# Minibinder swaps against a Fido domain-containing protein

The target is a Fido domain-containing protein from Desulfolutivibrio.

Target sequence: MDTPFECVTLAEIVEANRRLITRFGGRHALMQPGSLEHALARVHGVIPGDPDLPTTTAKAAFLCLRLAQGHFFFDGNKRTAFWTCKATLHLNGFNLSLDTGDVVGRMVSMALKEMDVAAVECWLLTGLTRR

Starting binder: MSLREEVEAFMRGYDGGLEEAIQDLMALSARMPDRVFKELLRQYRRDPESPAGRRLLREYREFKARRRAA

Backbone model:
């Protein structure tokens, strides 16, 4: 029997954005609260949609992609996206270890709409380990 | 430790070492068009001493200097 999916909350994502902006610059503002709520509803299975998100890694990939390209915040969307992905995977017992340049390049590719959820999940799997 | 305390601990630990470089570079990427940053990064990774690679490093250093001053 699989362990239930654990996720960072909306409030935690907003707080992460605030800290990332304060520490690294930018303006903190949640521009699209409904879009963030919808993305969280998708990964919790409250709302159906495309694509299906059958695994923890697919759910993390979906959050990462939506936050990176969706302009939910005024600033720090890429930073918040990667934080959210890594933190959520951590809560589910995973570590994510990926090359610095690769992370930065992939996050920019997501913002440019050059990756889909499947591509993001495949990428995450290359650096994913348990515990 | 509760899940919520675990998230808070993770948030505090997120900005050490290599993670800081990821965060700083992504913050820098927001200061220019994404396609421009992607090309500068590609050239830097291929050859840090190329004109584009040196530009990325210079912009990174200047960005960090302005962040500290703010």
């Amino acid at each position: 029997m699989d362990t239930p999916f654990e996720c960072v909350t909306l409030a935690e994502i907003v707080e992460a954005n605030r800290r990332l902006i304060t520490r690294f610059g930018g303006r903190h503002a949640l521009m699209q609260p409904g879009s963030l709520e919808h993305a969280l509803a998708r990964v919790h299975g409250v709302i159906p949609g495309d694509p299906d998100l059958p695994t923890t890694t697919a759910k993390a990939a979906f959050l990462c992609l939506r936050l990176a390209q969706g302009h939910f915040f005024f600033d720090g969307n890429k930073r918040t996206a990667f934080w959210t992905c890594k933190a959520t995977l951590h809560l589910n017992g995973f570590n994510l270890s990926l090359d610095t340049g690769d992370v930065v390049g992939r996050m920019v590719s997501m913002a440019l709409k050059e990756m889909d959820v499947a591509a993001v999940e495949c990428w995450l799997l290359t650096g994913l380990t348990r515990r | 430790m509760s899940l919520r305390e675990e998230v808070e601990a993770f948030m505090r630990g997120y900005d050490g070492g290599l993670e800081e470089a990821i965060q700083d570079l992504m913050a820098l990427s927001a200061r220019m068009p994404d396609r421009v940053f992607k090309e500068l990064l590609r050239q830097y990774r291929r050859d840090p001493e190329s004109p584009a690679g040196r530009r990325l490093l210079r912009e990174y250093r200047e960005f960090k200097a302005r962040r500290r001053a703010a």

All structures and effects on binding described here are computed predictions, not measurements.

## Val7His/Arg45Tyr

Val7His/Arg45Tyr has lower predicted affinity than the starting binder, which remains the reference, the design each candidate is built on and compared with. In binder helix 1, Val7 nestles among target Val8, Glu12, Trp83 and Leu91, whereas the more polar histidine keeps only Leu91. In helix 3, tyrosine cannot reproduce Arg45's salt bridge to target Asp99. Either loss could be responsible.

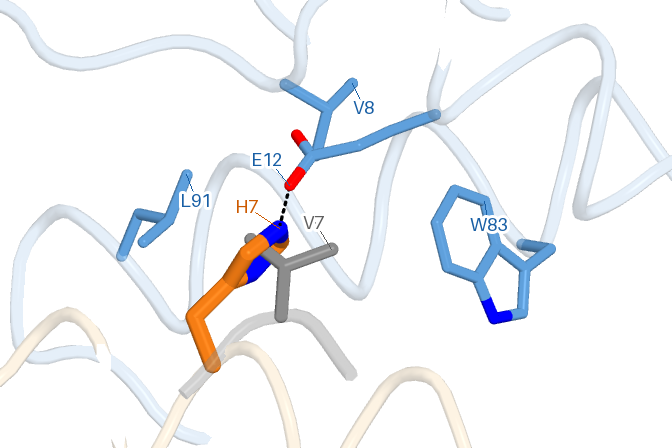
Val7His beside target Val8, Glu12, Trp83 and Leu91, with the old side chain gray, the new one orange and target residues blue. These views use one predicted model apiece and draw its polar contacts as dashes; a bond that most other predictions lack is treated as absent in the text.

## Glu19Asp/Leu41Ile

Glu19Asp/Leu41Ile is computed to be unfavorable and is dropped. Glu19, in binder helix 2, pairs with target Lys86, and aspartate is probably too short to do so. In helix 3, Leu41 rests against target Val104, a contact that isoleucine, branched closer to the backbone, does not hold.

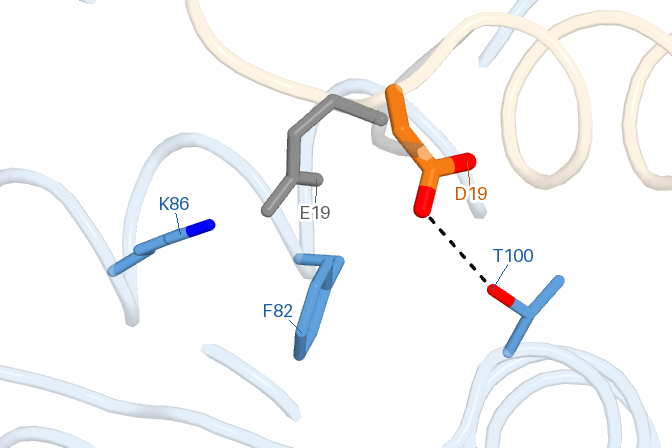
Glu19Asp with target Phe82, Lys86 and Thr100.

## Arg12Asp/Gln23Tyr/Met26Gln

With Arg12Asp/Gln23Tyr/Met26Gln, predicted affinity is much lower, and the reference stands. The binder cannot be placed reliably, so only the old contacts offer clues. Its Arg12 only grazes the target, but Gln23 lies against target Leu20 and Phe24, and Met26 sits among target Lys78, Arg79, Phe82, Val104 and Met107. A polar amide may suit that largely hydrophobic pocket poorly.

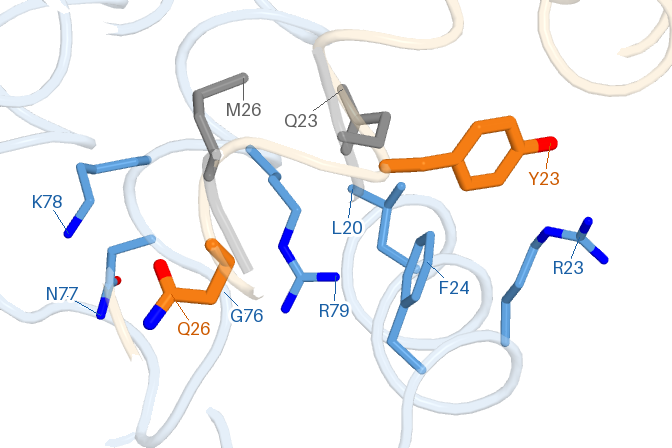
Met26Gln and Gln23Tyr near target Leu20, Phe24, Lys78 and Arg79.

## Arg4Asn/Val7Ile

Arg4Asn/Val7Ile is computed to be strongly unfavorable and is discarded. Again the binder's position is uncertain. Asparagine removes the charge that pairs Arg4, in helix 1, with target Glu12, and isoleucine may crowd the site Val7 fills beside target Trp83 and Leu91.

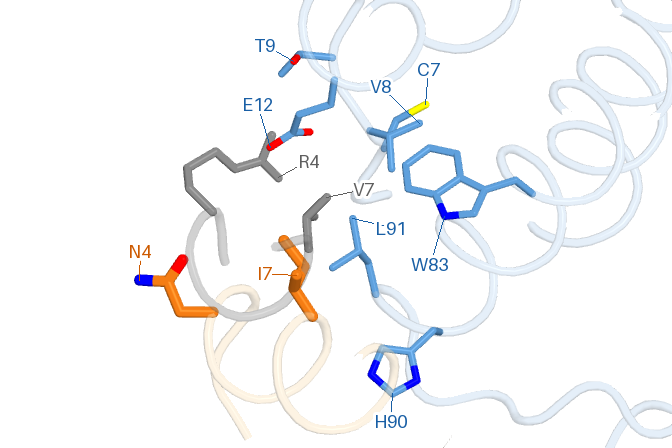
Val7Ile and Arg4Asn, overlaid on the reference pose, near target Val8, Glu12, Trp83 and Leu91.

## Phe10Met/Asp15Ala/Gln23Met

Predicted affinity is higher for Phe10Met/Asp15Ala/Gln23Met, which becomes the reference. In binder helix 1, Met10 keeps phenylalanine's contacts with target Lys86, Ala87 and His90 but leaves Trp83. Ala15, in the following loop, gives up a salt bridge to target Arg23. Binder Met23 touches target Leu20 and Arg79, where glutamine touched Leu20 and Phe24. Flexible, nonpolar methionines may fit these surfaces better, though no swap is tested alone.

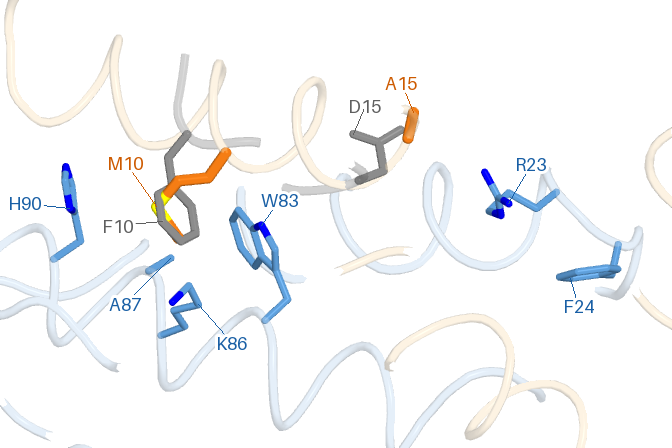
Phe10Met and Asp15Ala with target Arg23, Trp83, Lys86, Ala87 and His90.

## Arg4Tyr/Arg45Thr/Phe63Trp

Arg4Tyr/Arg45Thr/Phe63Trp gives much lower predicted affinity and is not kept. In the reference, binder Arg4 pairs with target Glu12, hydrogen-bonds to the Cys7 backbone and touches Leu91. The binder now shifts, and Tyr4 lands on target Ala16, Arg19 and Trp83. Thr45 loses the bridge to target Asp99, and position 63, in helix 4, moves from target Phe24 to Gly25. Losing charged anchors at both ends of the interface may explain the shift.

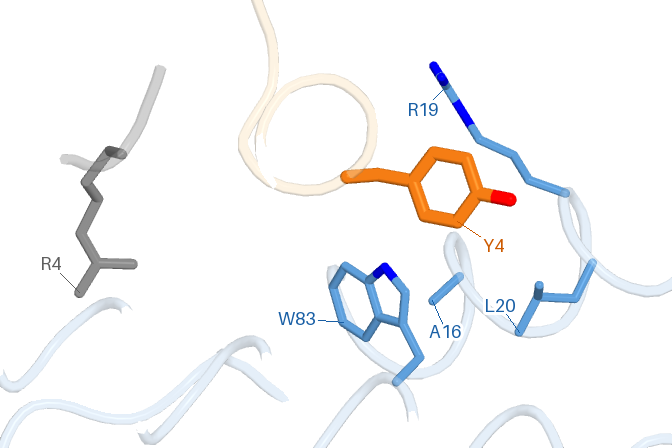
Arg4Tyr near target Ala16, Arg19, Leu20 and Trp83, with the old binder overlaid on the new pose.

## Glu6Phe/Glu8Asp/Ala21Met

The Glu6Phe/Glu8Asp/Ala21Met candidate is computed to be unfavorable, leaving the reference unchanged. In binder helix 1, Glu6 hydrogen-bonds to target His90 and pairs with Arg131, while phenylalanine instead lies against Val8, Glu12 and Leu91. The shorter Asp8 loses the salt bridge to target Arg19, and binder Arg4 loses its contacts too. The added packing, including Met21 against target Thr100, apparently does not repay these polar losses.

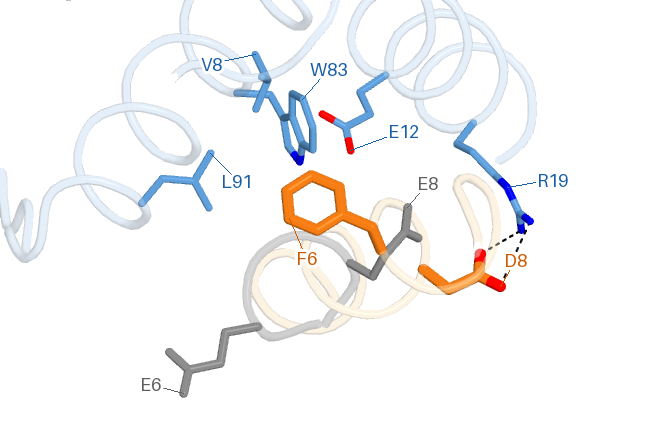
Glu6Phe and Glu8Asp near target Val8, Glu12, Arg19 and Leu91, with the old binder overlaid on the new pose.

## Arg4Asp/Asp24Phe

Predicted affinity is far lower with Arg4Asp/Asp24Phe, and both swaps are dropped. No dependable binding geometry emerges. Asp4 would put a negative charge near target Glu12, and phenylalanine in helix 2 removes the acid that pairs with target Arg23. Both plausibly spoil the charge match.

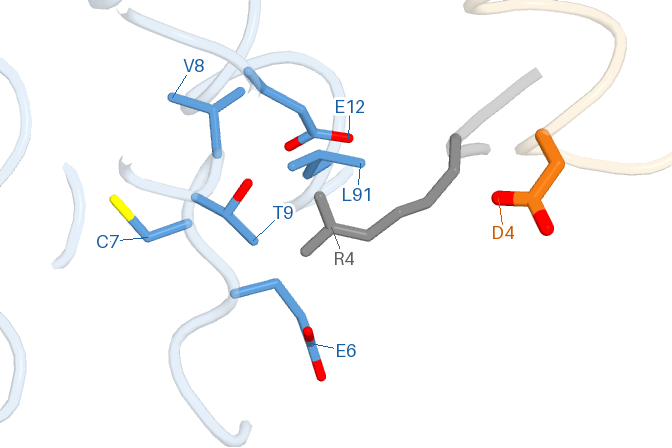
Arg4Asp, overlaid on the reference pose, near target Glu6, Cys7, Glu12 and Leu91.

## Val7Tyr/Tyr14Leu/Met23Trp

Val7Tyr/Tyr14Leu/Met23Trp is computed to be highly unfavorable and is set aside. Binder Tyr7 reaches target Val8 and Glu12 but leaves Leu91. In the loop, Leu14 trades a hydrogen bond to target Arg23 for contact with Arg19, Leu20 and Trp83. Binder Trp23 spreads over target Leu20, Phe24, Arg79, Phe82 and Trp83. Such broad contact does not explain the result, though the large rings may fit awkwardly.

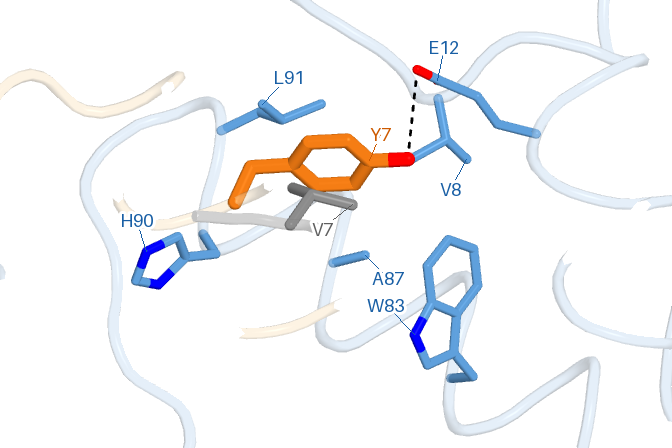
Val7Tyr among target Val8, Glu12, Trp83, Ala87 and Leu91.

## Arg4Lys/Ala27Leu

For Arg4Lys/Ala27Leu, predicted affinity is much lower, so the reference holds. Lys4 keeps the charge but hardly reaches target Glu12 and lacks arginine's hydrogen bond to the Cys7 backbone. Leu27, in helix 2, touches target Phe24 and Arg79 just as alanine does. Its bulk may disturb its neighbors, since binder Glu20 and Asp24 lose packing against target Arg23 and Phe24.

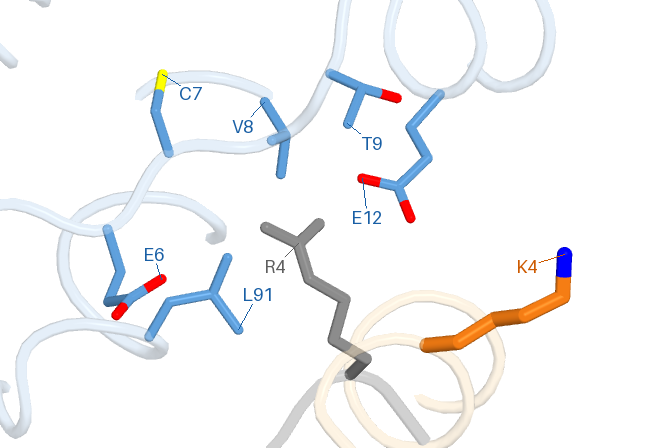
Arg4Lys near target Cys7, Glu12 and Leu91.

## Arg4Asn/Asp34Trp

Arg4Asn/Asp34Trp is computed to be very unfavorable and goes no further. Binder Asn4 retains only a backbone hydrogen bond with target Glu12. In helix 3, Trp34 lies against target Ala111 and Leu112 but gives up aspartate's salt bridge to Lys78. Each swap removes an ion pair, which may outweigh the new hydrophobic contact.

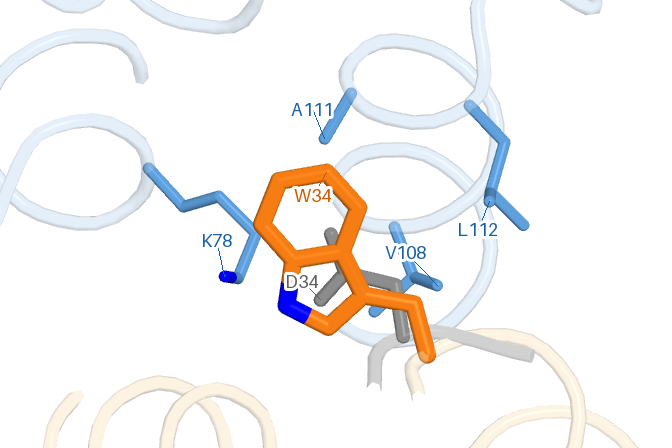
Asp34Trp with target Lys78, Val108, Ala111 and Leu112.

## Leu18Val/Met26Leu

Leu18Val/Met26Leu is computed to be favorable, and this candidate takes over as the reference. Both swaps are in binder helix 2. Val18 meets target Phe82, whereas leucine made no lasting contact. Leu26 lets go of Phe82 but keeps target Lys78, Arg79, Val104 and Met107. A compact hydrophobic side chain may let the helix settle better, and binder Tyr14 and Lys38 also gain contact with target Phe24 and Leu112, respectively.

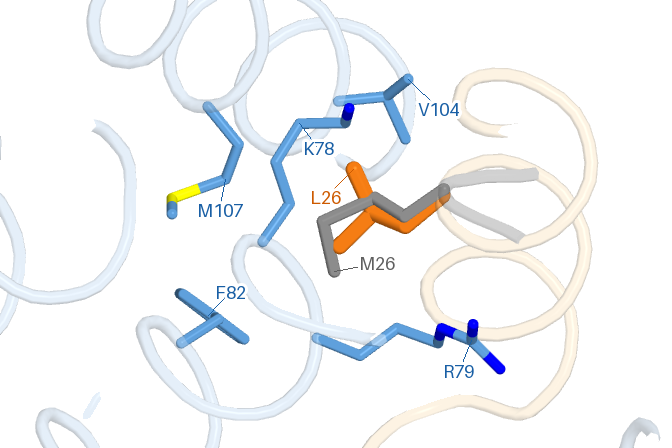
Met26Leu among target Lys78, Arg79, Phe82, Val104 and Met107.

## Met23Glu/Arg35Tyr

Met23Glu/Arg35Tyr has lower predicted affinity and is not adopted. Binder Glu23 gains a salt bridge to target Arg23 but loses methionine's contacts with Arg79 and Trp83. In helix 3, Tyr35 gives up the bridge to target Glu114 and only brushes Leu112. The new ion pair seems too little compensation, perhaps because it places a charge beside target Leu20 and Phe24.

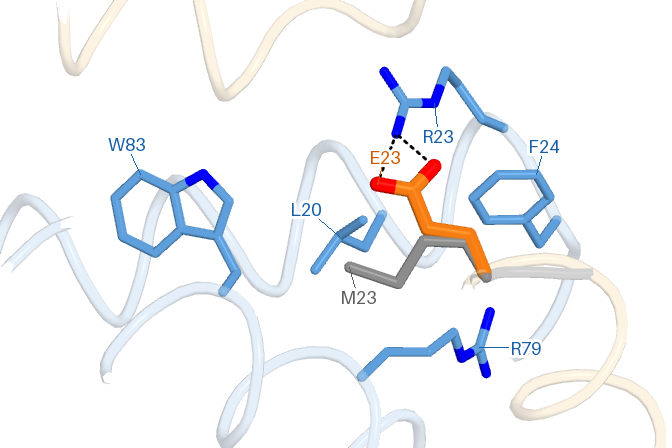
Met23Glu with target Leu20, Arg23, Phe24, Arg79 and Trp83.

## Asp34Tyr/Arg45Asn

Predicted affinity is sharply lower for Asp34Tyr/Arg45Asn, and the reference stays. Binder Tyr34 hydrogen-bonds to target Lys78 and covers Val108, Ala111 and Leu112, but the salt bridge is gone. Asn45 loses arginine's links to target Asp99 and the Gly101 backbone. As with earlier swaps at these positions, neutral residues seem to be poor substitutes for helix 3's charges.

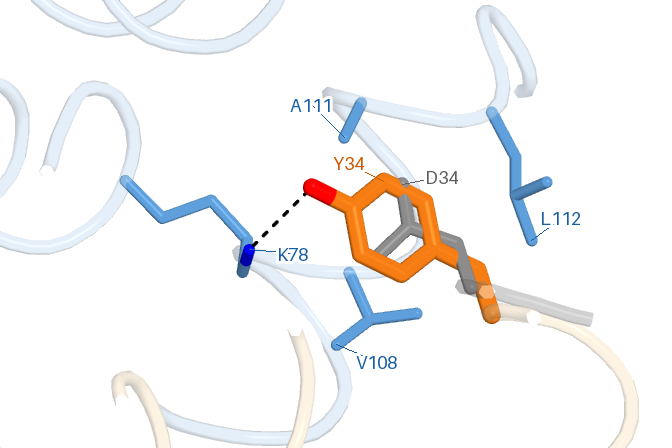
Asp34Tyr with target Lys78, Val108, Ala111 and Leu112.

## Leu3His/Arg42Glu

With Leu3His/Arg42Glu, predicted affinity is higher, and both swaps enter the reference. Near the start of helix 1, His3 keeps leucine's contact with target Leu91 and adds hydrogen bonds to target Glu6 and Glu12. Binder Arg4 meanwhile releases target Cys7 and Glu12, so histidine appears to take over its anchoring role. Position 42, in helix 3, has no stable target contact with either residue, although an indirect effect remains possible.

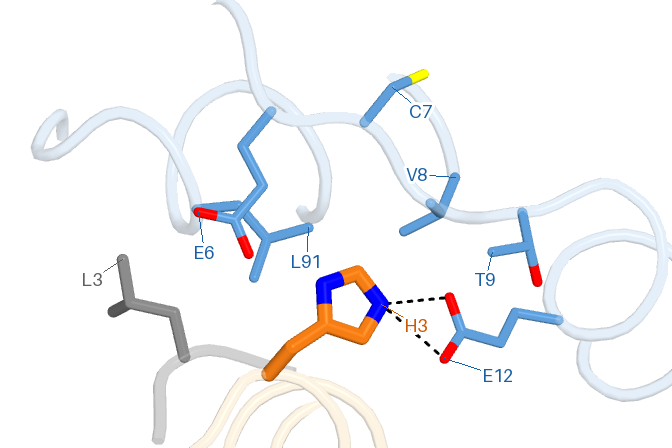
Leu3His near target Glu6, Glu12 and Leu91, with the old binder overlaid on the new pose.

## Phe63Tyr/Arg68Ala

Phe63Tyr/Arg68Ala is computed to be roughly neutral and is not carried forward. In binder helix 4, Tyr63 adds a hydrogen bond to the backbone of target Phe24, a residue that phenylalanine only skims. Position 68 stays clear of the target. The gain may be offset by binder Glu20 losing its bridge to target Arg23.

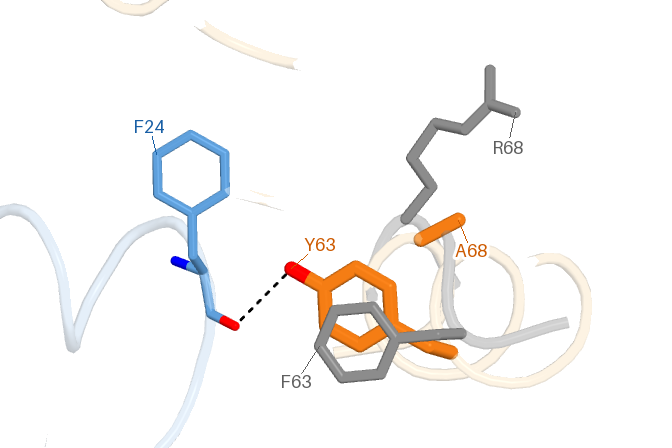
Phe63Tyr and Arg68Ala with target Phe24.

## Glu20Arg/Lys38Tyr

Predicted affinity is about the same with Glu20Arg/Lys38Tyr, so the reference is retained. Binder Arg20 replaces a salt bridge to target Arg23 with a like-charge approach. Tyr38 lies against target Gly105 and Val108, giving up lysine's links to Ser109, Leu112 and Glu114. The contacts do not readily explain this tolerance, though binder Asp24 now pairs with target Arg23 and may compensate.

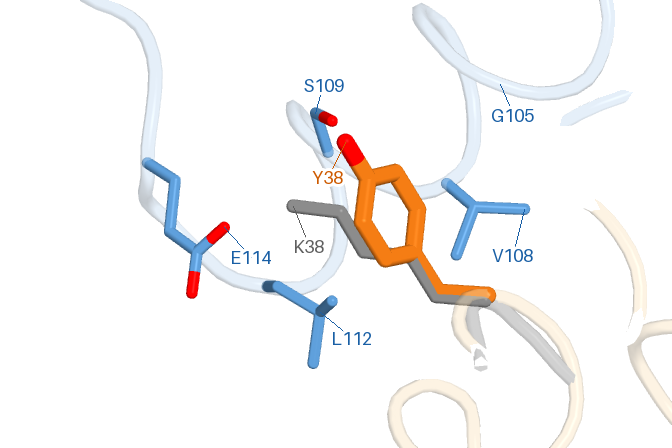
Lys38Tyr with target Gly105, Val108, Ser109, Leu112 and Glu114.

## Leu25Thr/Leu41Gln

Leu25Thr/Leu41Gln is computed to be unfavorable and is dropped. Both binder leucines cover target Val104. Thr25 still touches it, but Gln41 instead hydrogen-bonds to the target Gly101 backbone, and binder Arg45 loses its bridge to target Asp99. Polar side chains probably shield this hydrophobic patch less well.

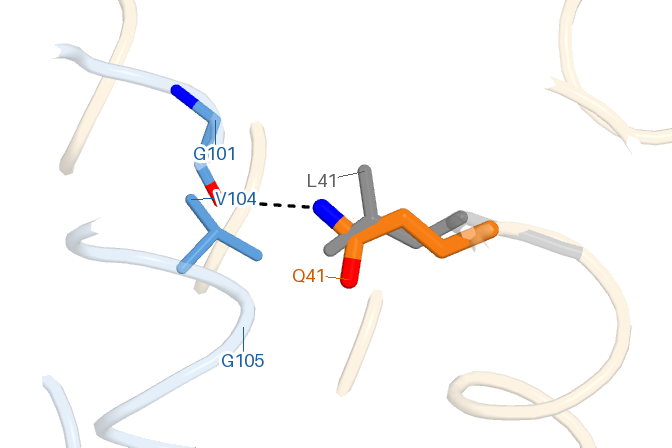
Leu41Gln with target Gly101, Val104 and Gly105.

## What the predictions favor

The best design carries Leu3His/Phe10Met/Asp15Ala/Leu18Val/Gln23Met/Met26Leu/Arg42Glu. Its predicted affinity is much higher than the starting binder's, and its interface is modelled with confidence.

Final binder: MSHREEVEAMMRGYAGGVEEAIMDLLALSARMPDRVFKELLEQYRRDPESPAGRRLLREYREFKARRRAA

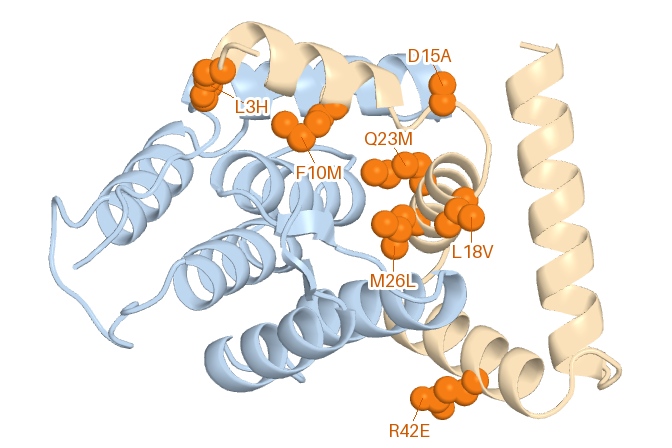
The final complex, with the target pale blue, the binder pale orange and side chains that differ from the start as orange spheres.

Because swaps always come in groups, preferences at single positions are inferences. At the center, the predictions favor moderately sized hydrophobic side chains. Binder Val7, Met10 and Met11 cover the region around target Trp83 and Leu91. Binder Met23 meets target Leu20 and Phe24, with Tyr14 alongside, and Ile22 rests against target Phe82. Binder Leu25, Leu26, Phe37 and Leu41 surround target Val104.

Around this core, the predictions favor polar partners with enough reach. Binder His3 hydrogen-bonds to target Glu6 and Glu12. The binder's acids Glu6, Glu8, Glu19 and Asp34 pair with target Arg131, Arg19, Lys86 and Lys78, respectively, while binder Arg35 and Arg45 pair with target Glu114 and Asp99. Arg4 is best left in place, since every candidate replacing it has much lower predicted affinity, although all of them precede His3. Binder positions 20, 38, 63 and 68 look more tolerant.

The changes to avoid are shortening or neutralizing those salt-bridging side chains, placing large rings at binder positions 7, 23 or 34, and putting polar residues against target Val104.